Side-chain replacements in a nanobody against a Weissella antitoxin

The target is the antitoxin component of a Weissella toxin-antitoxin system, or possibly one domain of it: MENNNKDIRYLKAMLQFVDEIQEIASRQPLVDILDKPDVELSAIMMKLTQIGELVGRLSFNTIENYPDVPWIQIKGLRNTIVHEYEKVDREQLKDVITTDLDSLKDMLNDVVRNELRRTRNEF

The starting binder is a nanobody, numbered sequentially here rather than by an antibody scheme: QVQLVESGGGLVQAEGSLRLSCLVSGDSFRRSVLGWYRQAPGKQREFVARIHTSLLKDYADSVRGRFTISKDNSKKTLYLQMGSLQPEDTAVYYCRLGWRGDYWGQGTQVTVSS

Co-folded model of the target and the binder:
Amino acid sequence: MENNNKDIRYLKAMLQFVDEIQEIASRQPLVDILDKPDVELSAIMMKLTQIGELVGRLSFNTIENYPDVPWIQIKGLRNTIVHEYEKVDREQLKDVITTDLDSLKDMLNDVVRNELRRTRNEF
Amino acid sequence: QVQLVESGGGLVQAEGSLRLSCLVSGDSFRRSVLGWYRQAPGKQREFVARIHTSLLKDYADSVRGRFTISKDNSKKTLYLQMGSLQPEDTAVYYCRLGWRGDYWGQGTQVTVSS
Repeated sequence: MENNNKDIRYLKAMLQFVDEIQEIASRQPLVDILDKPDVELSAIMMKLTQIGELVGRLSFNTIENYPDVPWIQIKGLRNTIVHEYEKVDREQLKDVITTDLDSLKDMLNDVVRNELRRTRNEF
Repeated sequence: QVQLVESGGGLVQAEGSLRLSCLVSGDSFRRSVLGWYRQAPGKQREFVARIHTSLLKDYADSVRGRFTISKDNSKKTLYLQMGSLQPEDTAVYYCRLGWRGDYWGQGTQVTVSS
């Protein structure tokens, strides 16, 4: 009952990290970020890690209420683009930045809207 | 209205390969979670694979490493590439569109002979 307020904060924090990744990627050509693995790439990878940590903090009830959401895969998203030698897969990272984050953002926004509606209906 | 039409099933020898396709009508394809499920005779329907984005994929342990799920947003088509097929993979395979509804195809038969 009350634990979805914490979950809403965690979900909104995930959305903020997505926005921050997209902001970093909007400031310069993507090829420059990928060809110069420096501060921008490290920031993107850290924010992907932070999204995964926030999935790990979600309550069991929220995970169970949205069985179609790929929570485990979102949690491991950073690790999915880092191959066995800790090398970033440039093609997969490009797909995340240009396409997949928008889809993830839409899905997480829907979860937040549904959770906000559930909180209001309890009162 | 969402409709799902599977194709690509058939008879294949053990260790063979098949590619299943699922054509999805309507505008929900891109923003949905798409998946494959299967049902063998006398068993409950079981999860095979699911995809939201190219990097947000999930597989049943029994097919991991042998099957690959993918989708083509421009063709509104979900795929399942099945390799190293075994007789235990014999089933009716169903396409599912979830998250923005709960829609199922009519299924396509896959039969793996020894």

The site is mostly helical, with a loop running from Y66 to P70. It mixes nonpolar target residues, such as I74, L77, M107 and V111, with the acids D68, D100, D106 and D110. The nanobody meets it with CDR1 (R31, V33), CDR2 (H52, T53, L55, L56, D58) and CDR3 (R96, W99, R100).

Nothing here is measured in a lab: every structure and every outcome is a computed prediction. Each design is made from the best one so far, the parent, and is compared with it.

The R96K and G98R replacements in CDR3 are predicted to compromise affinity for the target. In the parent, R96 forms a salt bridge with target D68, which G98 only grazes. The variant has no reliable pose, so its contacts are unknown. Lysine keeps the charge but lacks arginine's broad hydrogen-bonding head, and an arginine at 98 may crowd the loop. Either could be responsible, and the parent stays.

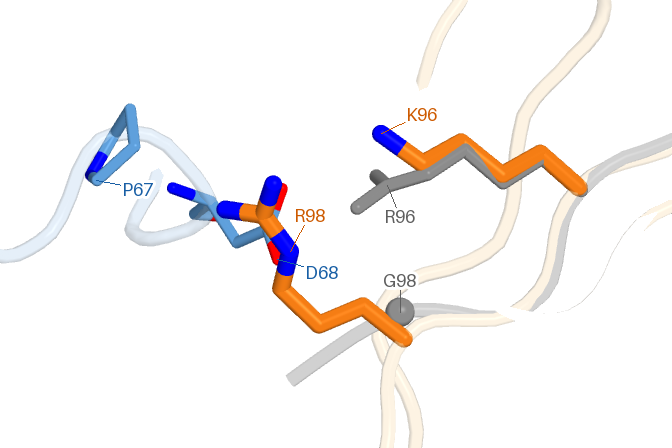
G98R and R96K are laid onto the parent's pose near target P67 and D68, with old side chains gray, new ones orange and target residues blue. In every panel, a dashed line is a polar contact in that particular model; a bond that most other predictions lack is treated as absent in the text.

With R31Y in CDR1 and L56G in CDR2, the modelled bond with the target is weaker than in the parent. R31 had paired with target D106, and L56 had rested against P70, Q73 and I74. Tyrosine has no positive charge and glycine no side chain, so both interactions are presumably at risk. The model finds no convincing placement for this design, and neither replacement is kept.

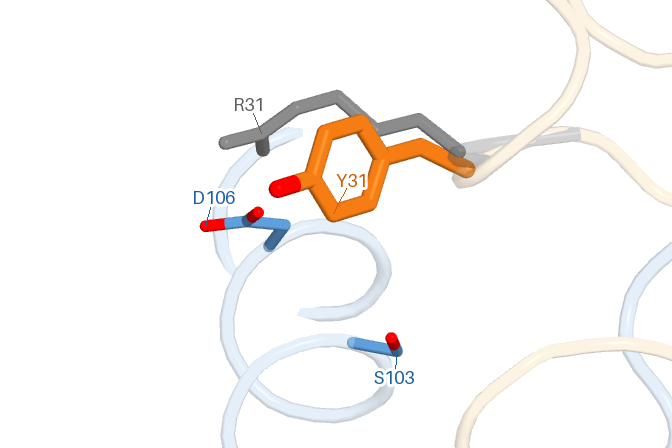
R31Y is laid onto the parent's pose beside target S103 and D106.

Relative to the parent, W99F in CDR3 is predicted to strongly favor complex formation. Tryptophan lay against target Y66, D68, V69, M107, D110 and V111. Phenylalanine gives up the packing with Y66 and D68 and a hydrogen bond to D110, but keeps the other contacts, including a backbone hydrogen bond to D68. Elsewhere, binder L55 reaches target I81 and binder R100 gains a salt bridge with D106. The smaller ring may let the whole nanobody seat better, a gain that would outweigh the lost hydrogen bond. This design becomes the parent.

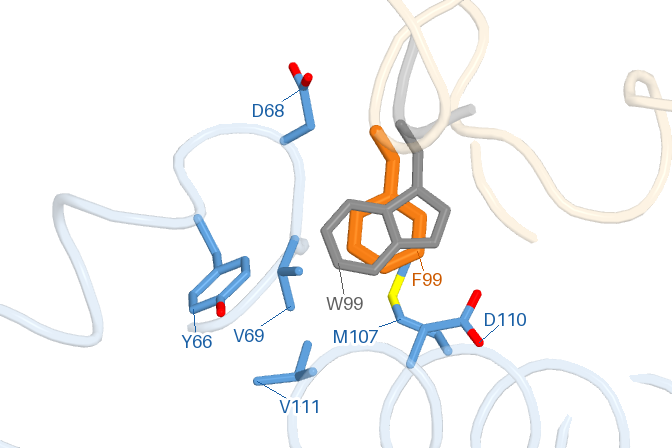
W99F is shown among target Y66, D68, V69, M107, D110 and V111.

The computed binding call for V33T in CDR1 with L55R in CDR2 is a large loss. V33 had touched target D68, while L55 had lain along L77, T80, I81, E84, V96 and D100. No dependable pose emerges for the variant. Threonine is close to valine in shape, whereas arginine brings a long, charged chain to a partly nonpolar surface. That makes L55R the likelier cause, though the pair does not prove it. Both are dropped.

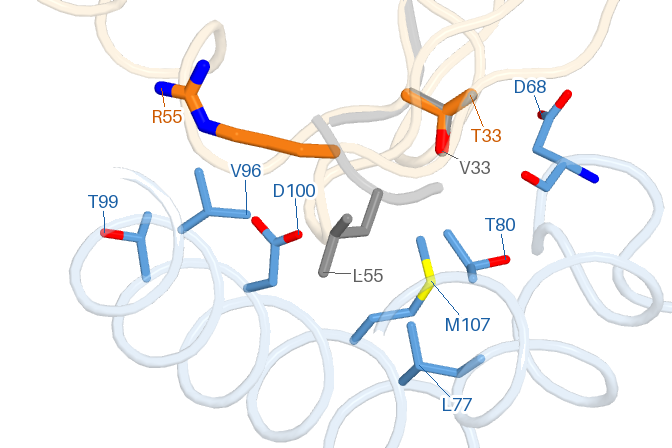
L55R and V33T are laid onto the parent's pose, with target D68, L77, T80, V96, T99, D100 and M107.

After R31S, the predicted affinity for the target is much lower. In this parent, the CDR1 arginine forms salt bridges with target D106 and D110, while serine, short and neutral, merely brushes M107. The contacts of binder L55 with I81 and of binder R100 with D106 also disappear. Since this is a lone replacement, we can infer that R31 matters, probably by reaching the acids and steadying the pose. R31 stays.

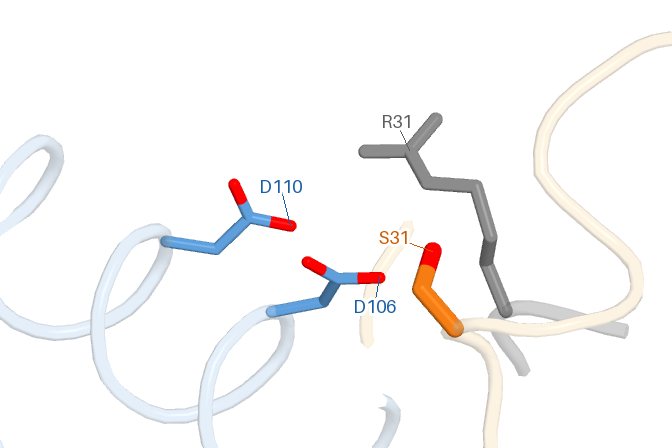
R31S is shown with target D106 and D110.

The V33T and H52L replacements are predicted to boost affinity. Threonine keeps valine's contact with target D68 and adds a hydrogen bond to its backbone. In CDR2, leucine keeps histidine's contacts with S103 and M107 and extends to P70, which binder L56 now leaves. A hydroxyl suits an exposed backbone, and leucine suits proline and methionine, so either may contribute. Both pass into the new parent. The result also adds to the suspicion that L55R caused the earlier loss.

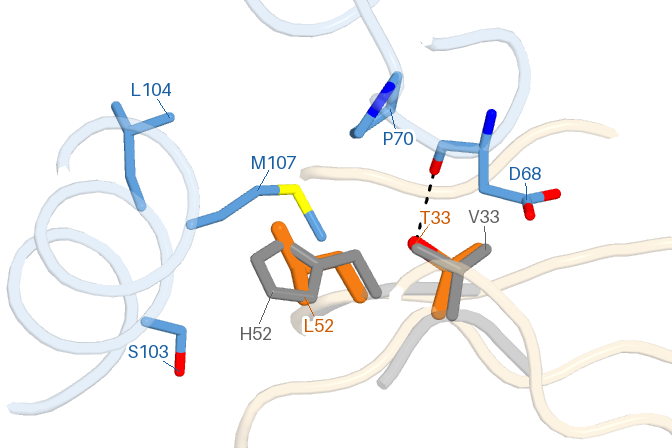
H52L and V33T are shown with target D68, P70, S103, L104 and M107.

In the variant with D58N in CDR2 and F99H in CDR3, the modelled bond with the target is far weaker than in the parent. Asparagine lies against target Q73 just as aspartate did. Histidine still touches M107 and D110, and hydrogen-bonds to the latter, but it loses V69, V111 and the backbone hydrogen bond to D68. Binder L56 regains P70. The contacts suggest that a polar ring serves this nonpolar patch poorly, although the lost charge at 58 may also count. The parent is unchanged.

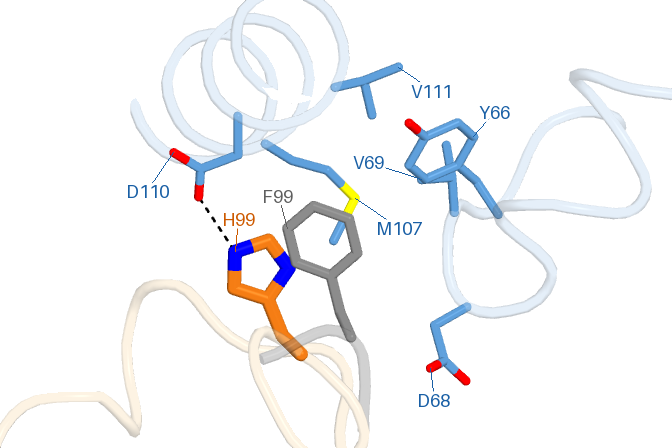
F99H is shown among target Y66, D68, V69, M107, D110 and V111.

Relative to the parent, S54P with L56F, both in CDR2, seems in the model to favor complex formation. Serine scarcely reached target D95 and D100, whereas proline rests against Q92 and may stiffen the loop. Phenylalanine keeps leucine's contacts with Q73, I74 and L77 and adds P70, D100 and L104, plausibly filling the space more completely. Binder F99 gains packing with D68 as T33 loses it, and L55 leaves L77. The credit cannot be divided, and both replacements are carried forward.

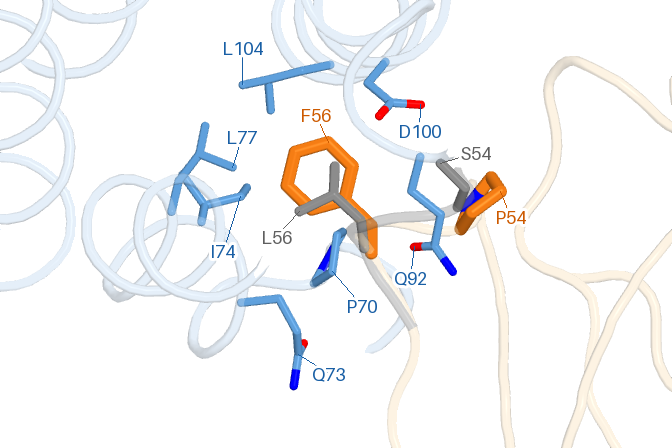
L56F and S54P are shown with target P70, Q73, I74, L77, Q92, D100 and L104.

The computed binding call for P54S with F99T is a large loss. P54 had touched target Q92, and F99 had spanned D68, V69, M107, D110 and V111. The model cannot place the variant with any certainty. Earlier parents bound in the model with serine at 54, so suspicion falls mainly on threonine, which is probably too small and polar to stand in for the ring. Neither is kept.

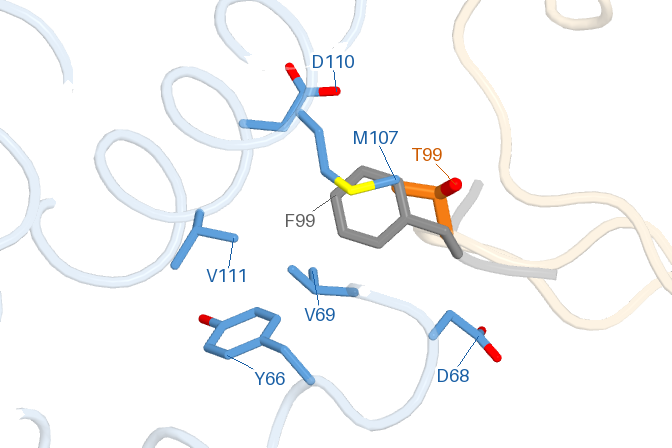
F99T is shown with target Y66, D68, V69, M107, D110 and V111.

After R96N and G98L in CDR3, the expected affinity is much lower. Asparagine cannot reproduce the salt bridge from R96 to target D68, and leucine adds bulk where glycine only skimmed that residue. With no trustworthy pose, we cannot tell how much each contributes. The parent stands.

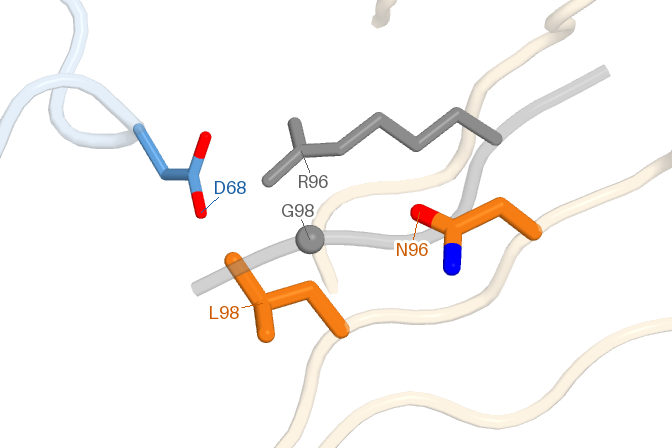
G98L and R96N are shown beside target D68.

The R30S and R96H replacements are predicted to compromise affinity. Position 30, in CDR1, has no consistent target contact with either side chain. Histidine at 96, shorter than arginine and mostly neutral, makes only a glancing contact with target D68. Binder F99 loses its packing with D68, while T33 regains it and L55 picks up L77 and T80. These gains apparently do not make up for the missing salt bridge, and the design is set aside.

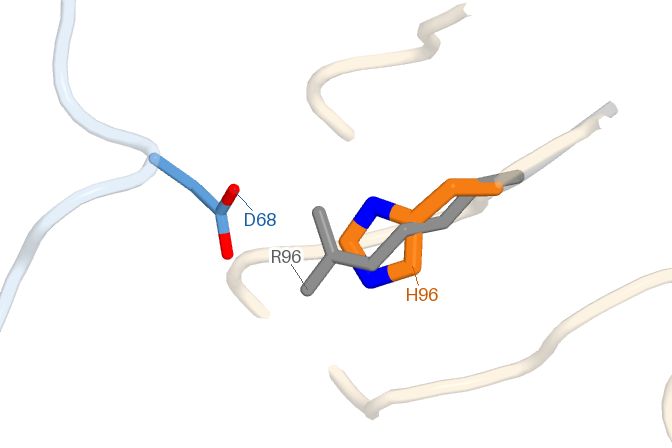
R96H is shown beside target D68.

In the R96N variant, the modelled bond with the target is far weaker than in the parent. Again there is no reliable pose, but this time G98 is intact. Replacing the arginine is therefore enough to cause a large loss, most likely because target D68 loses its charged partner. R96 is retained.

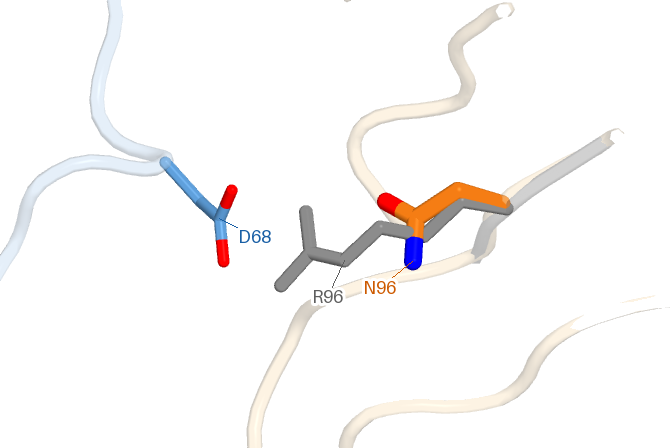
R96N is laid onto the parent's pose beside target D68.

Relative to the parent, D58T with R96Y is predicted to strongly disfavor complex formation. D58 had rested against target Q73 and R96 had paired with D68, and the variant settles into no clear pose. Tyrosine is long but uncharged, which suggests that reach alone is not enough at 96. The effect of D58T remains unknown, and both are discarded.

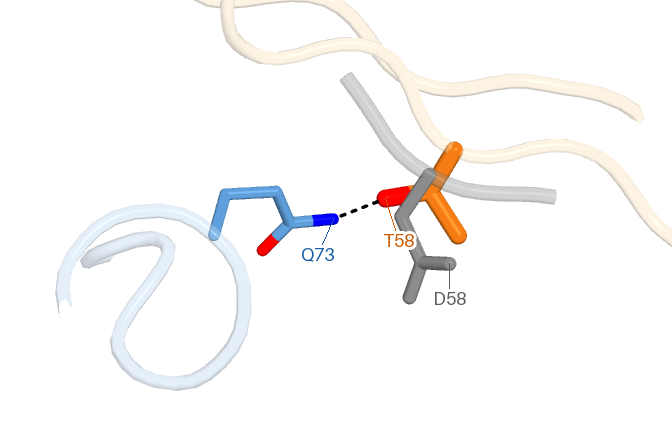
D58T is shown with target Q73.

The computed binding call for F56I in CDR2 with R100N in CDR3 is a loss. Isoleucine keeps target P70, Q73, I74 and L77 but falls short of D100 and L104. Asparagine hardly reaches D110, where arginine had salt bridges with D106 and D110 and a hydrogen bond to the D106 backbone. The binder's other arginines rearrange: R30 takes up D106, R31 moves from D106 to D110, and R50 touches P70. Meanwhile P54 leaves Q92 and F99 stops packing against D68. The new salt bridges may cushion the loss, which could stem from either replacement. The parent remains.

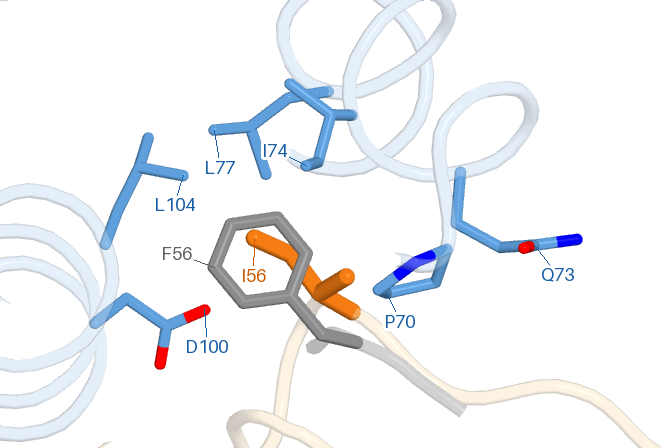
F56I is shown with target P70, Q73, I74, L77, D100 and L104.

After R96S, the predicted affinity is much lower. Serine has neither the length nor the charge for a salt bridge with target D68, and the model offers no dependable pose. Like R96N, this lone replacement points to the arginine as an anchor, and it is not adopted.

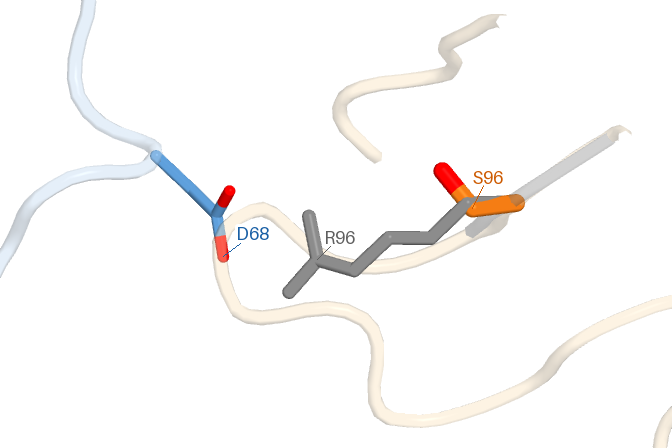
R96S is laid onto the parent's pose beside target D68.

The T53L replacement in CDR2 is predicted to compromise affinity severely. Threonine sits against target D100 and hydrogen-bonds to it. Leucine has no hydroxyl and would push a larger nonpolar group toward a carboxylate. This is a likely explanation, though the variant has no reliable pose in which to check it. T53 stays.

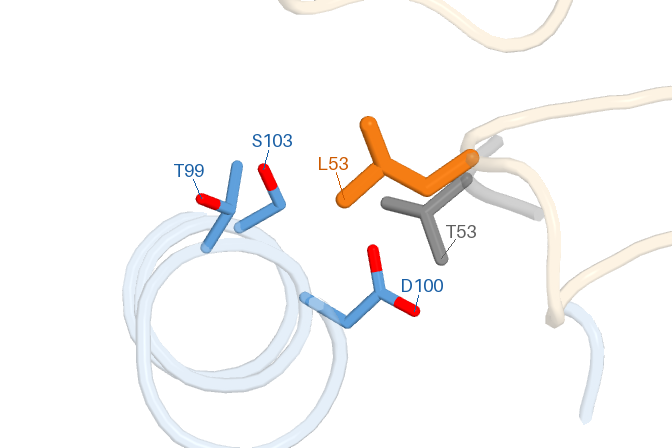
T53L is shown with target T99, D100 and S103.

The best design overall carries V33T, H52L, S54P, L56F and W99F. It has a confidently modelled interface and is predicted to bind far better than the starting nanobody: QVQLVESGGGLVQAEGSLRLSCLVSGDSFRRSTLGWYRQAPGKQREFVARILTPLFKDYADSVRGRFTISKDNSKKTLYLQMGSLQPEDTAVYYCRLGFRGDYWGQGTQVTVSS

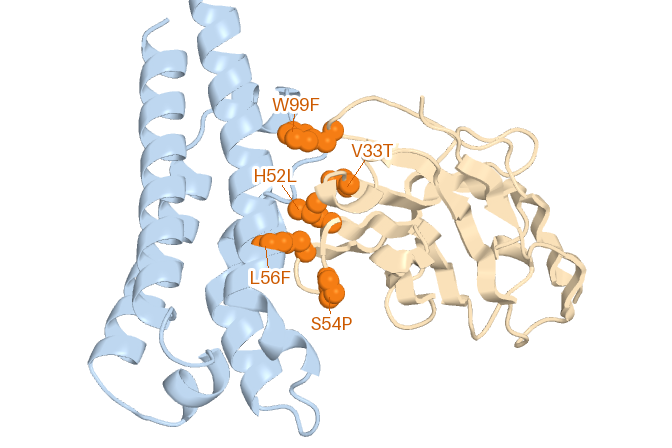
The whole final complex shows the target in pale blue and the binder in pale orange, with side chains that differ from the start as orange spheres.

For this target, the predictions favor nonpolar packing alongside well-placed partners for the acids. Binder R96 pairs with target D68, and every design that replaces it does worse, even one that keeps the charge with lysine, though G98R clouds that case. Binder R31 and R100 serve target D106 and D110, with the firmer evidence for R31. Target D100 favors the small hydrogen-bonding side chain of binder T53 over leucine.

Against target V69, M107 and V111, the predictions clearly prefer phenylalanine to tryptophan at binder position 99. Another phenylalanine, at 56, covers the patch around target P70, I74, L77 and L104. Binder L52 and P54 add packing, and T33 hydrogen-bonds to the target loop, although these and F56 entered in pairs and share their credit.

The predictions argue most directly against short, neutral side chains at 31 and 96 and against leucine at 53. Paired replacements also counsel against polar residues at 99, less bulk at 56, arginine at 55, a neutral residue at 100 and large side chains in place of G98.